# Sequence changes in a 90-residue minibinder against a DUF488 domain-containing protein

The target is a DUF488 domain-containing protein; the chain shown may be one domain of it.

Target sequence: MSEMDIHIKRIYEKADPSDGKRILVDRLWSRGISKENAHLDLWLKEVAPSTELRKWFHAATPDHWEEFKQRYLEELETNSAVEELQQIASRNTVTLLYSAKDVENNHAIILKEYLLSKNSK

Starting minibinder sequence: GVKELKEIFKPLLAILEASQNNDDLSEEEKDAVIDYVTDEMQYAMLLMAEKAGGDKELKALIKELEDIVYDFNGTGDVEKFIKELQKALQ

The two are predicted to dock like this:
């Protein structure tokens, strides 16, 4: 039984061999990066927050981060794409890529915590 | 269908065109319009793909528009982006 090795990185940061499998977890493709320069192993947009959740959060007033986190965790509980990501992370180092500017409060952090917390919460 | 997707894209293209022709907008403001327009275009394509079923014409249009949008996201060539959208939405 191995511990998963999951990293998080903005897609605009330089790719490095230590990244392992580079998996984009945004639903939309970001400006300023071509598919060739992203060096992705997988674009798993199905694991990103739903379109409805993302739009709700962007329309919300400040201080809705905790509700966003709760709602996203609820989406992940029934999201079949999570199993695909778990299988990859069980056999490889994985770097979850995202484009959001807020490096402290973004969905990739929530997703990493979810994947690591298999029997909690 | 096809008509619905074009009706969503046409106003977004018009917004983009207007912003690029507006000398009163800063480069930051023009860039924010591009971000808004390209996000909404991608959302529309995702929504229409969910509804497409066996509609081959809609699937073909979605594929064409995806190629245009993803190419723009990589290149940043706004003039080419606008020209290709105009052609696809005729």
């Amino acid at each position: 039984m191995s511990e998963m090795d999951i990293h998080i990185k903005r897609i605009y940061e330089k790719a490095d061999p230590s990244d392992g499998k580079r998996i984009l977890v945004d639903r939309l493709w970001s400006r300023g990066i071509s598919k060739e320069n992203a060096h992705l192993d997988l674009w798993l947009k199905e694991v990103a927050p739903s379109t409805e959740l993302r739009k709700w959060f962007h329309a919300a007033t400040p201080d809705h981060w905790e509700e966003f986190k709760q709602r996203y965790l609820e989406e992940l509980e029934t999201n079949s794409a999570v199993e695909e990501l778990q299988q990859i992370a069980s056999r490889n180092t994985v770097t979850l890529l995202y484009s959001a500017k807020d490096v402290e409060n973004n969905h990739a952090i929530i997703l990493k915590e979810y994947l690591l917390s298999k029997n909690s919460k | 269908g096809v008509k619905e997707l074009k009706e969503i894209f046409k106003p977004l293209l018009a917004i983009l065109e207007a912003s690029q022709n507006n000398d009163d907008l800063s480069e930051e403001e023009k860039d924010a319009v591009i971000d808004y327009v390209t996000d909404e275009m991608q959302y529309a394509m995702l929504l229409m793909a969910e509804k497409a079923g066996g509609d081959k014409e809609l699937k073909a249009l979605i594929k064409e528009l995806e190629d245009i949008v993803y190419d723009f996201n990589g290149t940043g060539d706004v003039e080419k982006f606008i020209k290709e959208l105009q052609k696809a939405l005729q």

Nothing here was measured in a laboratory: the structures are computed, and each effect was called from a structure prediction model's own scoring of the interface.

## Step 1: L46->F

Position 46 lies on the binder's helix 2. In the starting design, the first parent, L46 made nonpolar contact with the target's R27. The change put a larger, aromatic side chain there.

Predicted affinity decreased, and L46 was kept. The modelled F46 still lay against R27 and also reached the target's L28, W43 and K45, so the loss came despite a wider set of contacts. The contacts do not explain this; one possibility is that the bulkier ring fitted less well than leucine.

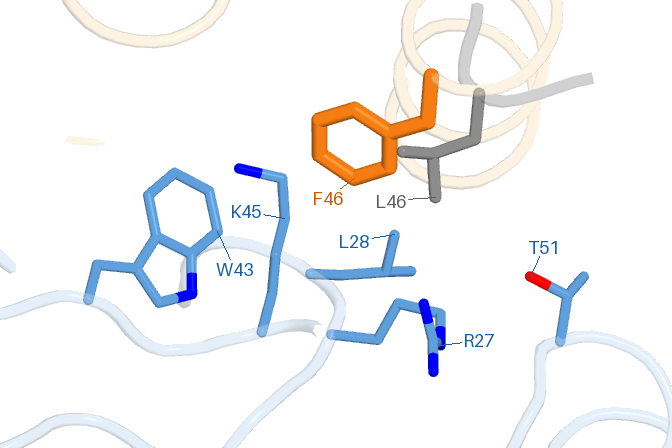
Close-up of L46->F with the target's R27, L28, W43, K45 and T51; the old side chain is gray, the new one orange and the target's residues blue. Here and below, any dashes link polar atoms that lie close in one sampled model; only those that persist from model to model count as bonds in the text.

## Step 2: E40->Y

E40, also on helix 2, formed a salt bridge with the target's K55 in the parent. The change replaced a negatively charged side chain with a large, neutral aromatic one.

Predicted affinity decreased sharply, so the parent kept E40. The model did not place the binder reliably with Y40, and no new contacts can be read from it. Tyrosine carries no charge to pair with the lysine, which may account for part of the loss; its size may also have mattered.

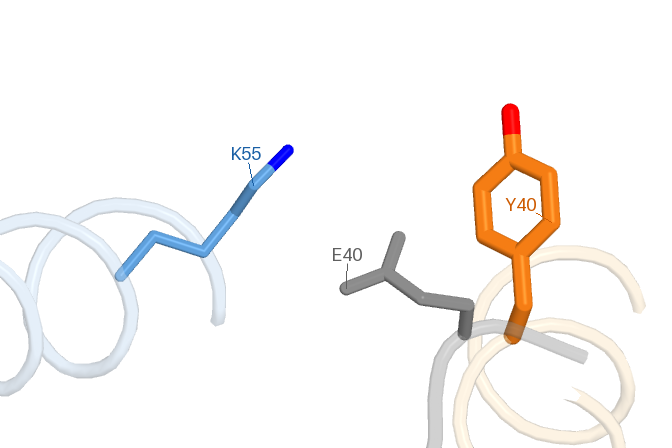
Close-up of E40->Y with the target's K55.

## Step 3: Y70->V

Y70 sits on helix 3, where its ring packed against the target's W29, K35 and W43. The change exchanged it for a much smaller, branched, nonpolar side chain.

Predicted affinity increased, and V70 was carried forward into a new parent. V70 still touched W29, K35 and W43. Nearby, the binder's E66 now packed on the target's W43 and formed a salt bridge with its K45, while the binder's K63 came close to K35, a pairing of like charges. Some contacts were lost: I34 and D35 no longer packed on R31, nor N73 on W29. A likely reason for the net gain is that the smaller side chain kept its nonpolar contacts while leaving room for E66 to engage.

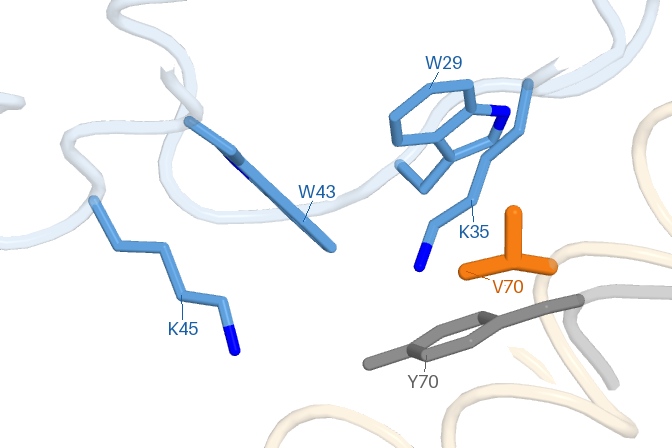
Close-up of Y70->V with the target's W29, K35, W43 and K45.

## Step 4: D35->E

D35 is on helix 2 and formed a salt bridge with the target's R31. The change kept the negative charge but lengthened the side chain.

Predicted affinity decreased, and D35 stayed in the parent. E35 made the same salt bridge with R31, so the listed contacts do not show what was lost. The extra length may have suited this spot less well, since charge was unchanged.

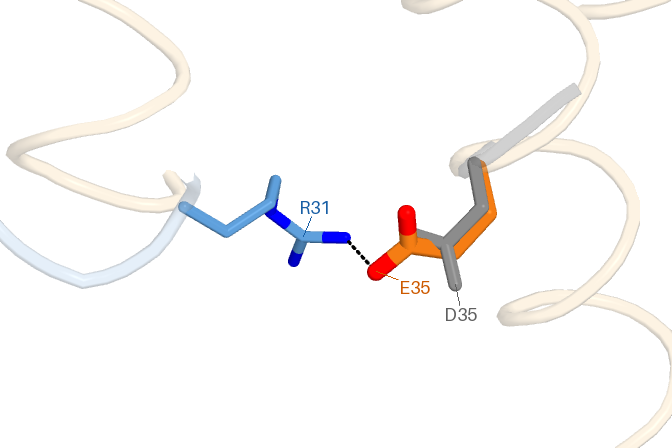
Close-up of D35->E with the target's R31.

## Step 5: E40->V

This change returned to position 40. In the current parent, E40 was only marginally in contact with the target's K55. Valine is shorter, nonpolar and uncharged.

Predicted affinity decreased, and E40 was retained. V40 had no lasting contact with the target. As with tyrosine at this position, the change removed a negative charge near a lysine, and that shared feature is a plausible reason for both losses, even though the contact itself was slight here.

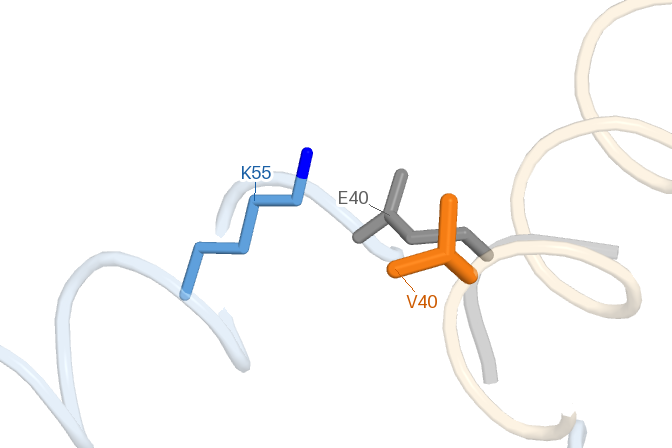
Close-up of E40->V with the target's K55.

## Step 6: I34->K

I34, on helix 2, lay at the edge of the interface and made only slight contact with the target's R31. The change put a long, positively charged side chain beside that arginine.

Predicted affinity was essentially unchanged, and the parent kept I34. K34 packed against R31 even though the two carry like charges. The contact that replaced isoleucine's was therefore mixed: more packing, but an unfavorable charge pairing. These may have roughly offset each other.

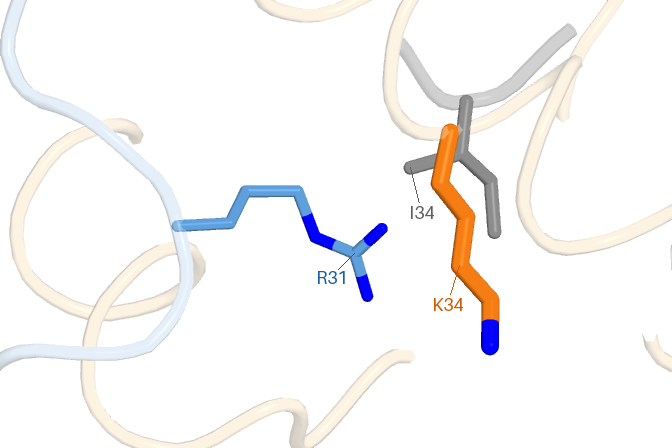
Close-up of I34->K with the target's R31.

## Step 7: N73->A

N73 is on helix 3. Its side chain hydrogen-bonded to the backbone of the target's W29 and packed on S30 and R31, while its own backbone hydrogen-bonded to the backbone of G32. Alanine cuts the side chain back to a single methyl group.

Predicted affinity held steady, and N73 remained in the parent. A73 kept the backbone-to-backbone bond with G32 but lost the side-chain contacts. Elsewhere, the binder's I34 packed on the target's R31 and its D39 formed a salt bridge with R54. The asparagine side chain therefore seems to have contributed little overall, although those gains may have covered part of its loss.

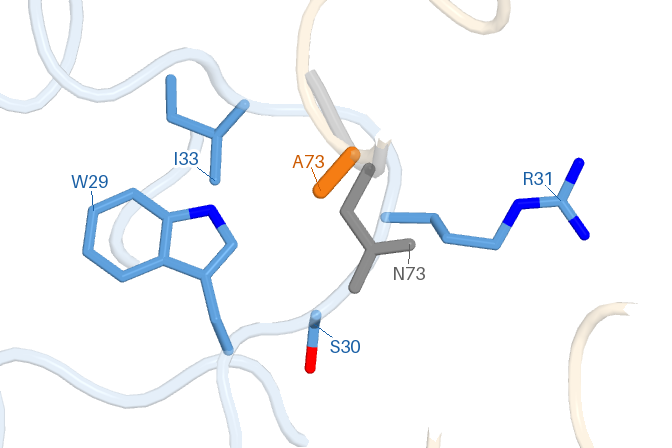
Close-up of N73->A with the target's W29, S30, R31 and I33.

## Step 8: D35->S

D35 again paired with the target's R31 through a salt bridge. Serine is smaller and polar but has no charge.

Predicted affinity did not move appreciably, and D35 was kept. S35 made a hydrogen bond to R31 in place of the salt bridge. A neutral polar contact with the arginine was apparently enough here, perhaps because the binder has another acid, D31, near the same residue.

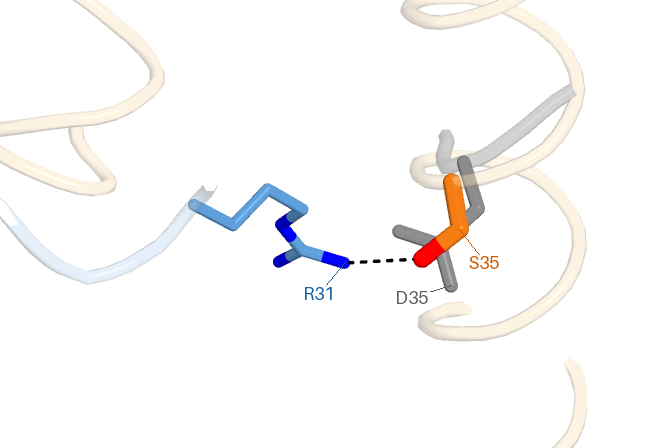
Close-up of D35->S with the target's R31.

## Step 9: Q42->E

Q42, on helix 2, packed on the target's L28 and W29, and its side chain hydrogen-bonded to the backbone of W29. Glutamate is nearly the same size but negatively charged.

Predicted affinity fell by a large margin, and the parent kept Q42. With E42 the model gave no dependable placement of the binder, so its contacts cannot be described. Because size barely changed, the added charge is the likeliest cause: it would sit poorly against nonpolar neighbors and may not replace the amide's hydrogen bond.

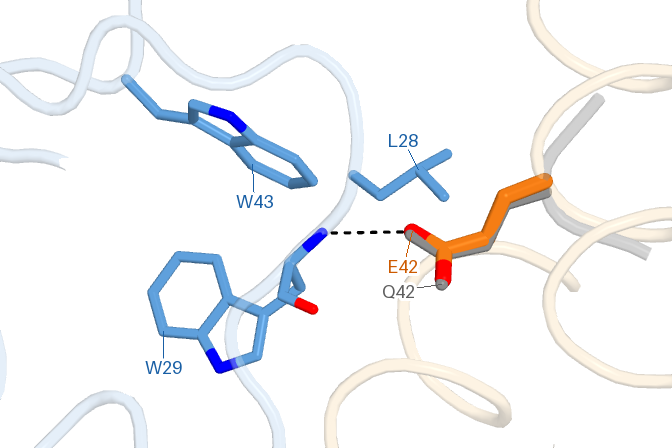
Close-up of Q42->E with the target's L28, W29 and W43.

## Step 10: D35->N

The third change at position 35 again started from the salt bridge between D35 and the target's R31. Asparagine closely matches aspartate in size but is neutral.

Predicted affinity stayed about level, and D35 remained. N35 hydrogen-bonded to R31, as serine had. The result agrees with the serine change: at this position, full charge pairing appears to be replaceable by a short polar side chain.

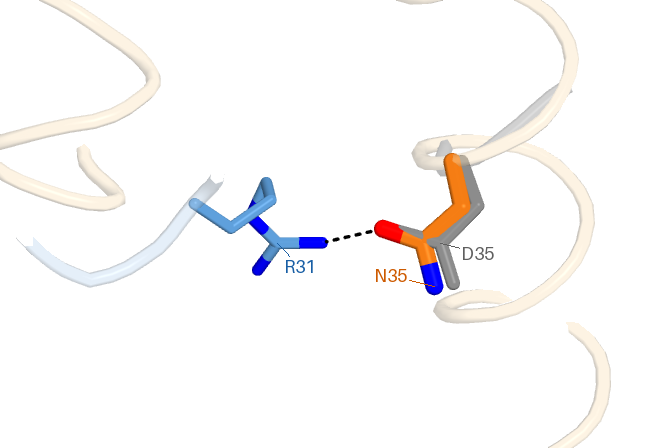
Close-up of D35->N with the target's R31.

## Step 11: L46->M

L46 still made its nonpolar contact with the target's R27. Methionine is also nonpolar, but longer and more flexible.

Predicted affinity dropped markedly, and L46 was kept. M46 touched both R27 and L28, so the contact list gives no clear explanation. Together with the phenylalanine result, it suggests that this position is sensitive to side-chain shape, and that reaching more target residues does not by itself help.

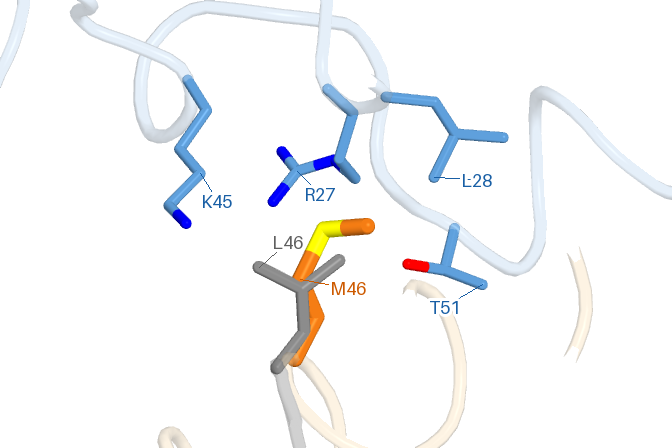
Close-up of L46->M with the target's R27, L28, K45 and T51.

## Step 12: V70->S

V70, carried in the parent since it replaced tyrosine, packed on the target's W29, K35 and W43. Serine is slightly smaller and polar.

Predicted affinity decreased steeply, and V70 stayed. The binder's position was no longer predicted with confidence, leaving no contacts to interpret. The likely problem is the loss of nonpolar surface facing two tryptophans.

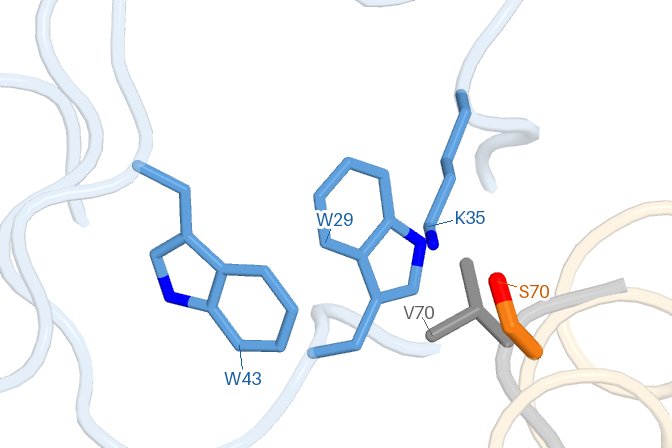
Close-up of V70->S with the target's W29, K35 and W43.

## Step 13: V70->L

Here the same valine, with the same contacts to W29, K35 and W43, was replaced by a side chain that is equally nonpolar but larger.

Predicted affinity decreased, and V70 was retained. L70 packed only on W29. The binder's E66 also lost its packing on the target's W43, and K63 moved away from K35, while I34 gained packing on R31 and D39 a salt bridge with R54. Leucine's extra size may have disturbed the fit around W43, which the gains elsewhere did not make up for.

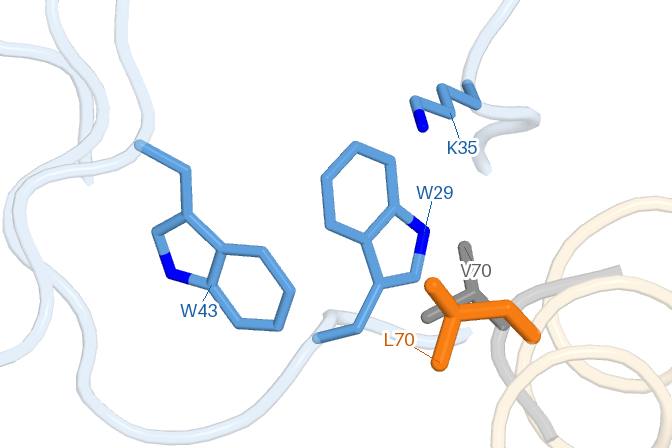
Close-up of V70->L with the target's W29, K35 and W43.

## Step 14: E66->A

E66, on helix 3, packed on the target's W43 and formed a salt bridge with its K45. Alanine removes both the charge and most of the side chain.

Predicted affinity decreased strongly, and E66 was kept. A66 made no stable contact with the target. The binder's V70 also lost its packing on W43 and Q42 its packing on W29, while D39 gained a salt bridge with R54. The loss fits the removal of an acid that both paired with a lysine and covered a tryptophan.

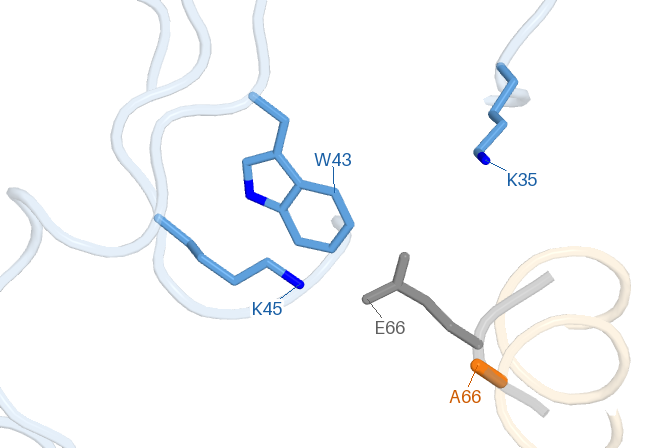
Close-up of E66->A with the target's K35, W43 and K45.

## Step 15: N73->L

Position 73 still held the asparagine described earlier, with its side-chain hydrogen bond to the backbone of W29, its packing on S30 and R31, and its backbone bond to G32. Leucine is nonpolar and much larger than alanine.

Predicted affinity increased, and L73 joined V70 in a new parent. L73 packed on the target's W29 and R31 and kept the backbone-to-backbone bond with G32; the binder's I34 also packed on R31. Since alanine had made no difference, the gain probably came from leucine's added nonpolar surface rather than from removing asparagine.

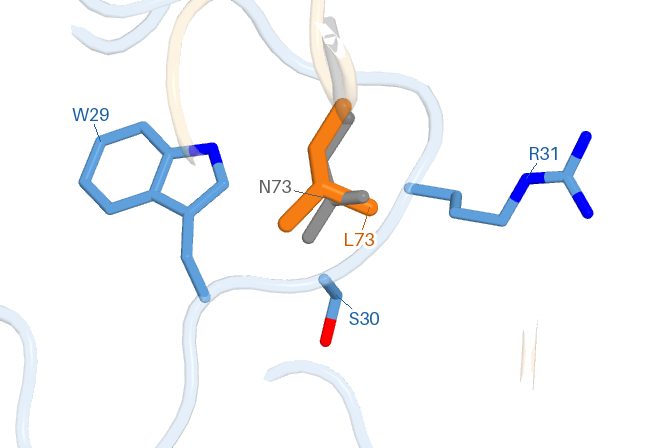
Close-up of N73->L with the target's W29, S30 and R31.

## Step 16: D39->E

D39, on helix 2, packed on the target's L28. The change lengthened the side chain by one carbon and kept its charge.

Predicted affinity was nearly the same, and D39 was kept. E39 still packed on L28 and added a salt bridge with the target's R54. That extra pairing brought no visible benefit, perhaps because it was offset by the cost of holding a longer side chain in place.

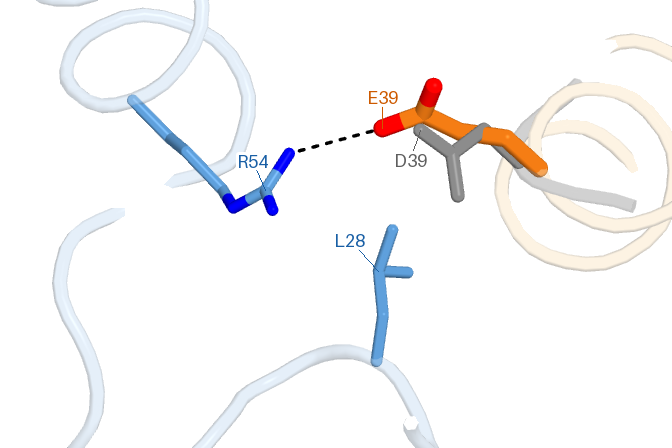
Close-up of D39->E with the target's L28 and R54.

## Final design

The best design was the parent with Y70->V/N73->L. Its predicted affinity was much higher than that of the starting design, and its interface was modelled with confidence.

Final minibinder sequence: GVKELKEIFKPLLAILEASQNNDDLSEEEKDAVIDYVTDEMQYAMLLMAEKAGGDKELKALIKELEDIVVDFLGTGDVEKFIKELQKALQ

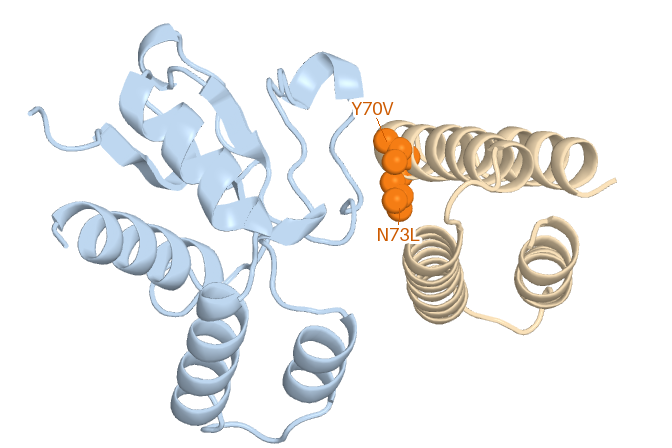
The whole final complex, with the target in pale blue, the binder in pale orange and the side chains that differ from the start as orange spheres.

## What this target wants from a binder

The predictions favor a compact, nonpolar side chain facing the target's W29, K35 and W43. At position 70, valine did better than tyrosine, leucine or serine, so both bulk and polarity are best avoided there. Beside it, position 66 needs an acid that can pair with K45 and cover W43; alanine was a poor substitute.

Position 73 favors a larger nonpolar side chain against W29 and R31. Leucine was better than asparagine, while alanine merely matched it. Position 42 favors a neutral amide near L28 and the backbone of W29, and a negative charge there should be avoided.

Position 46 favors leucine next to R27. Phenylalanine and methionine both did worse despite touching more of the target, for reasons the contacts leave open. Position 40 favors glutamate near K55 over valine or tyrosine, though its contact was weak in the later parent.

Around R31 the demands are looser. Position 35 accepted aspartate, asparagine or serine, but not the longer glutamate, and position 34 accepted isoleucine or lysine. Position 39 accepted either acid. Y43, which contacts L28, T51, K55 and R54, and D31 and D67, which pair with R31 and K35, were never varied, so their importance remains untested.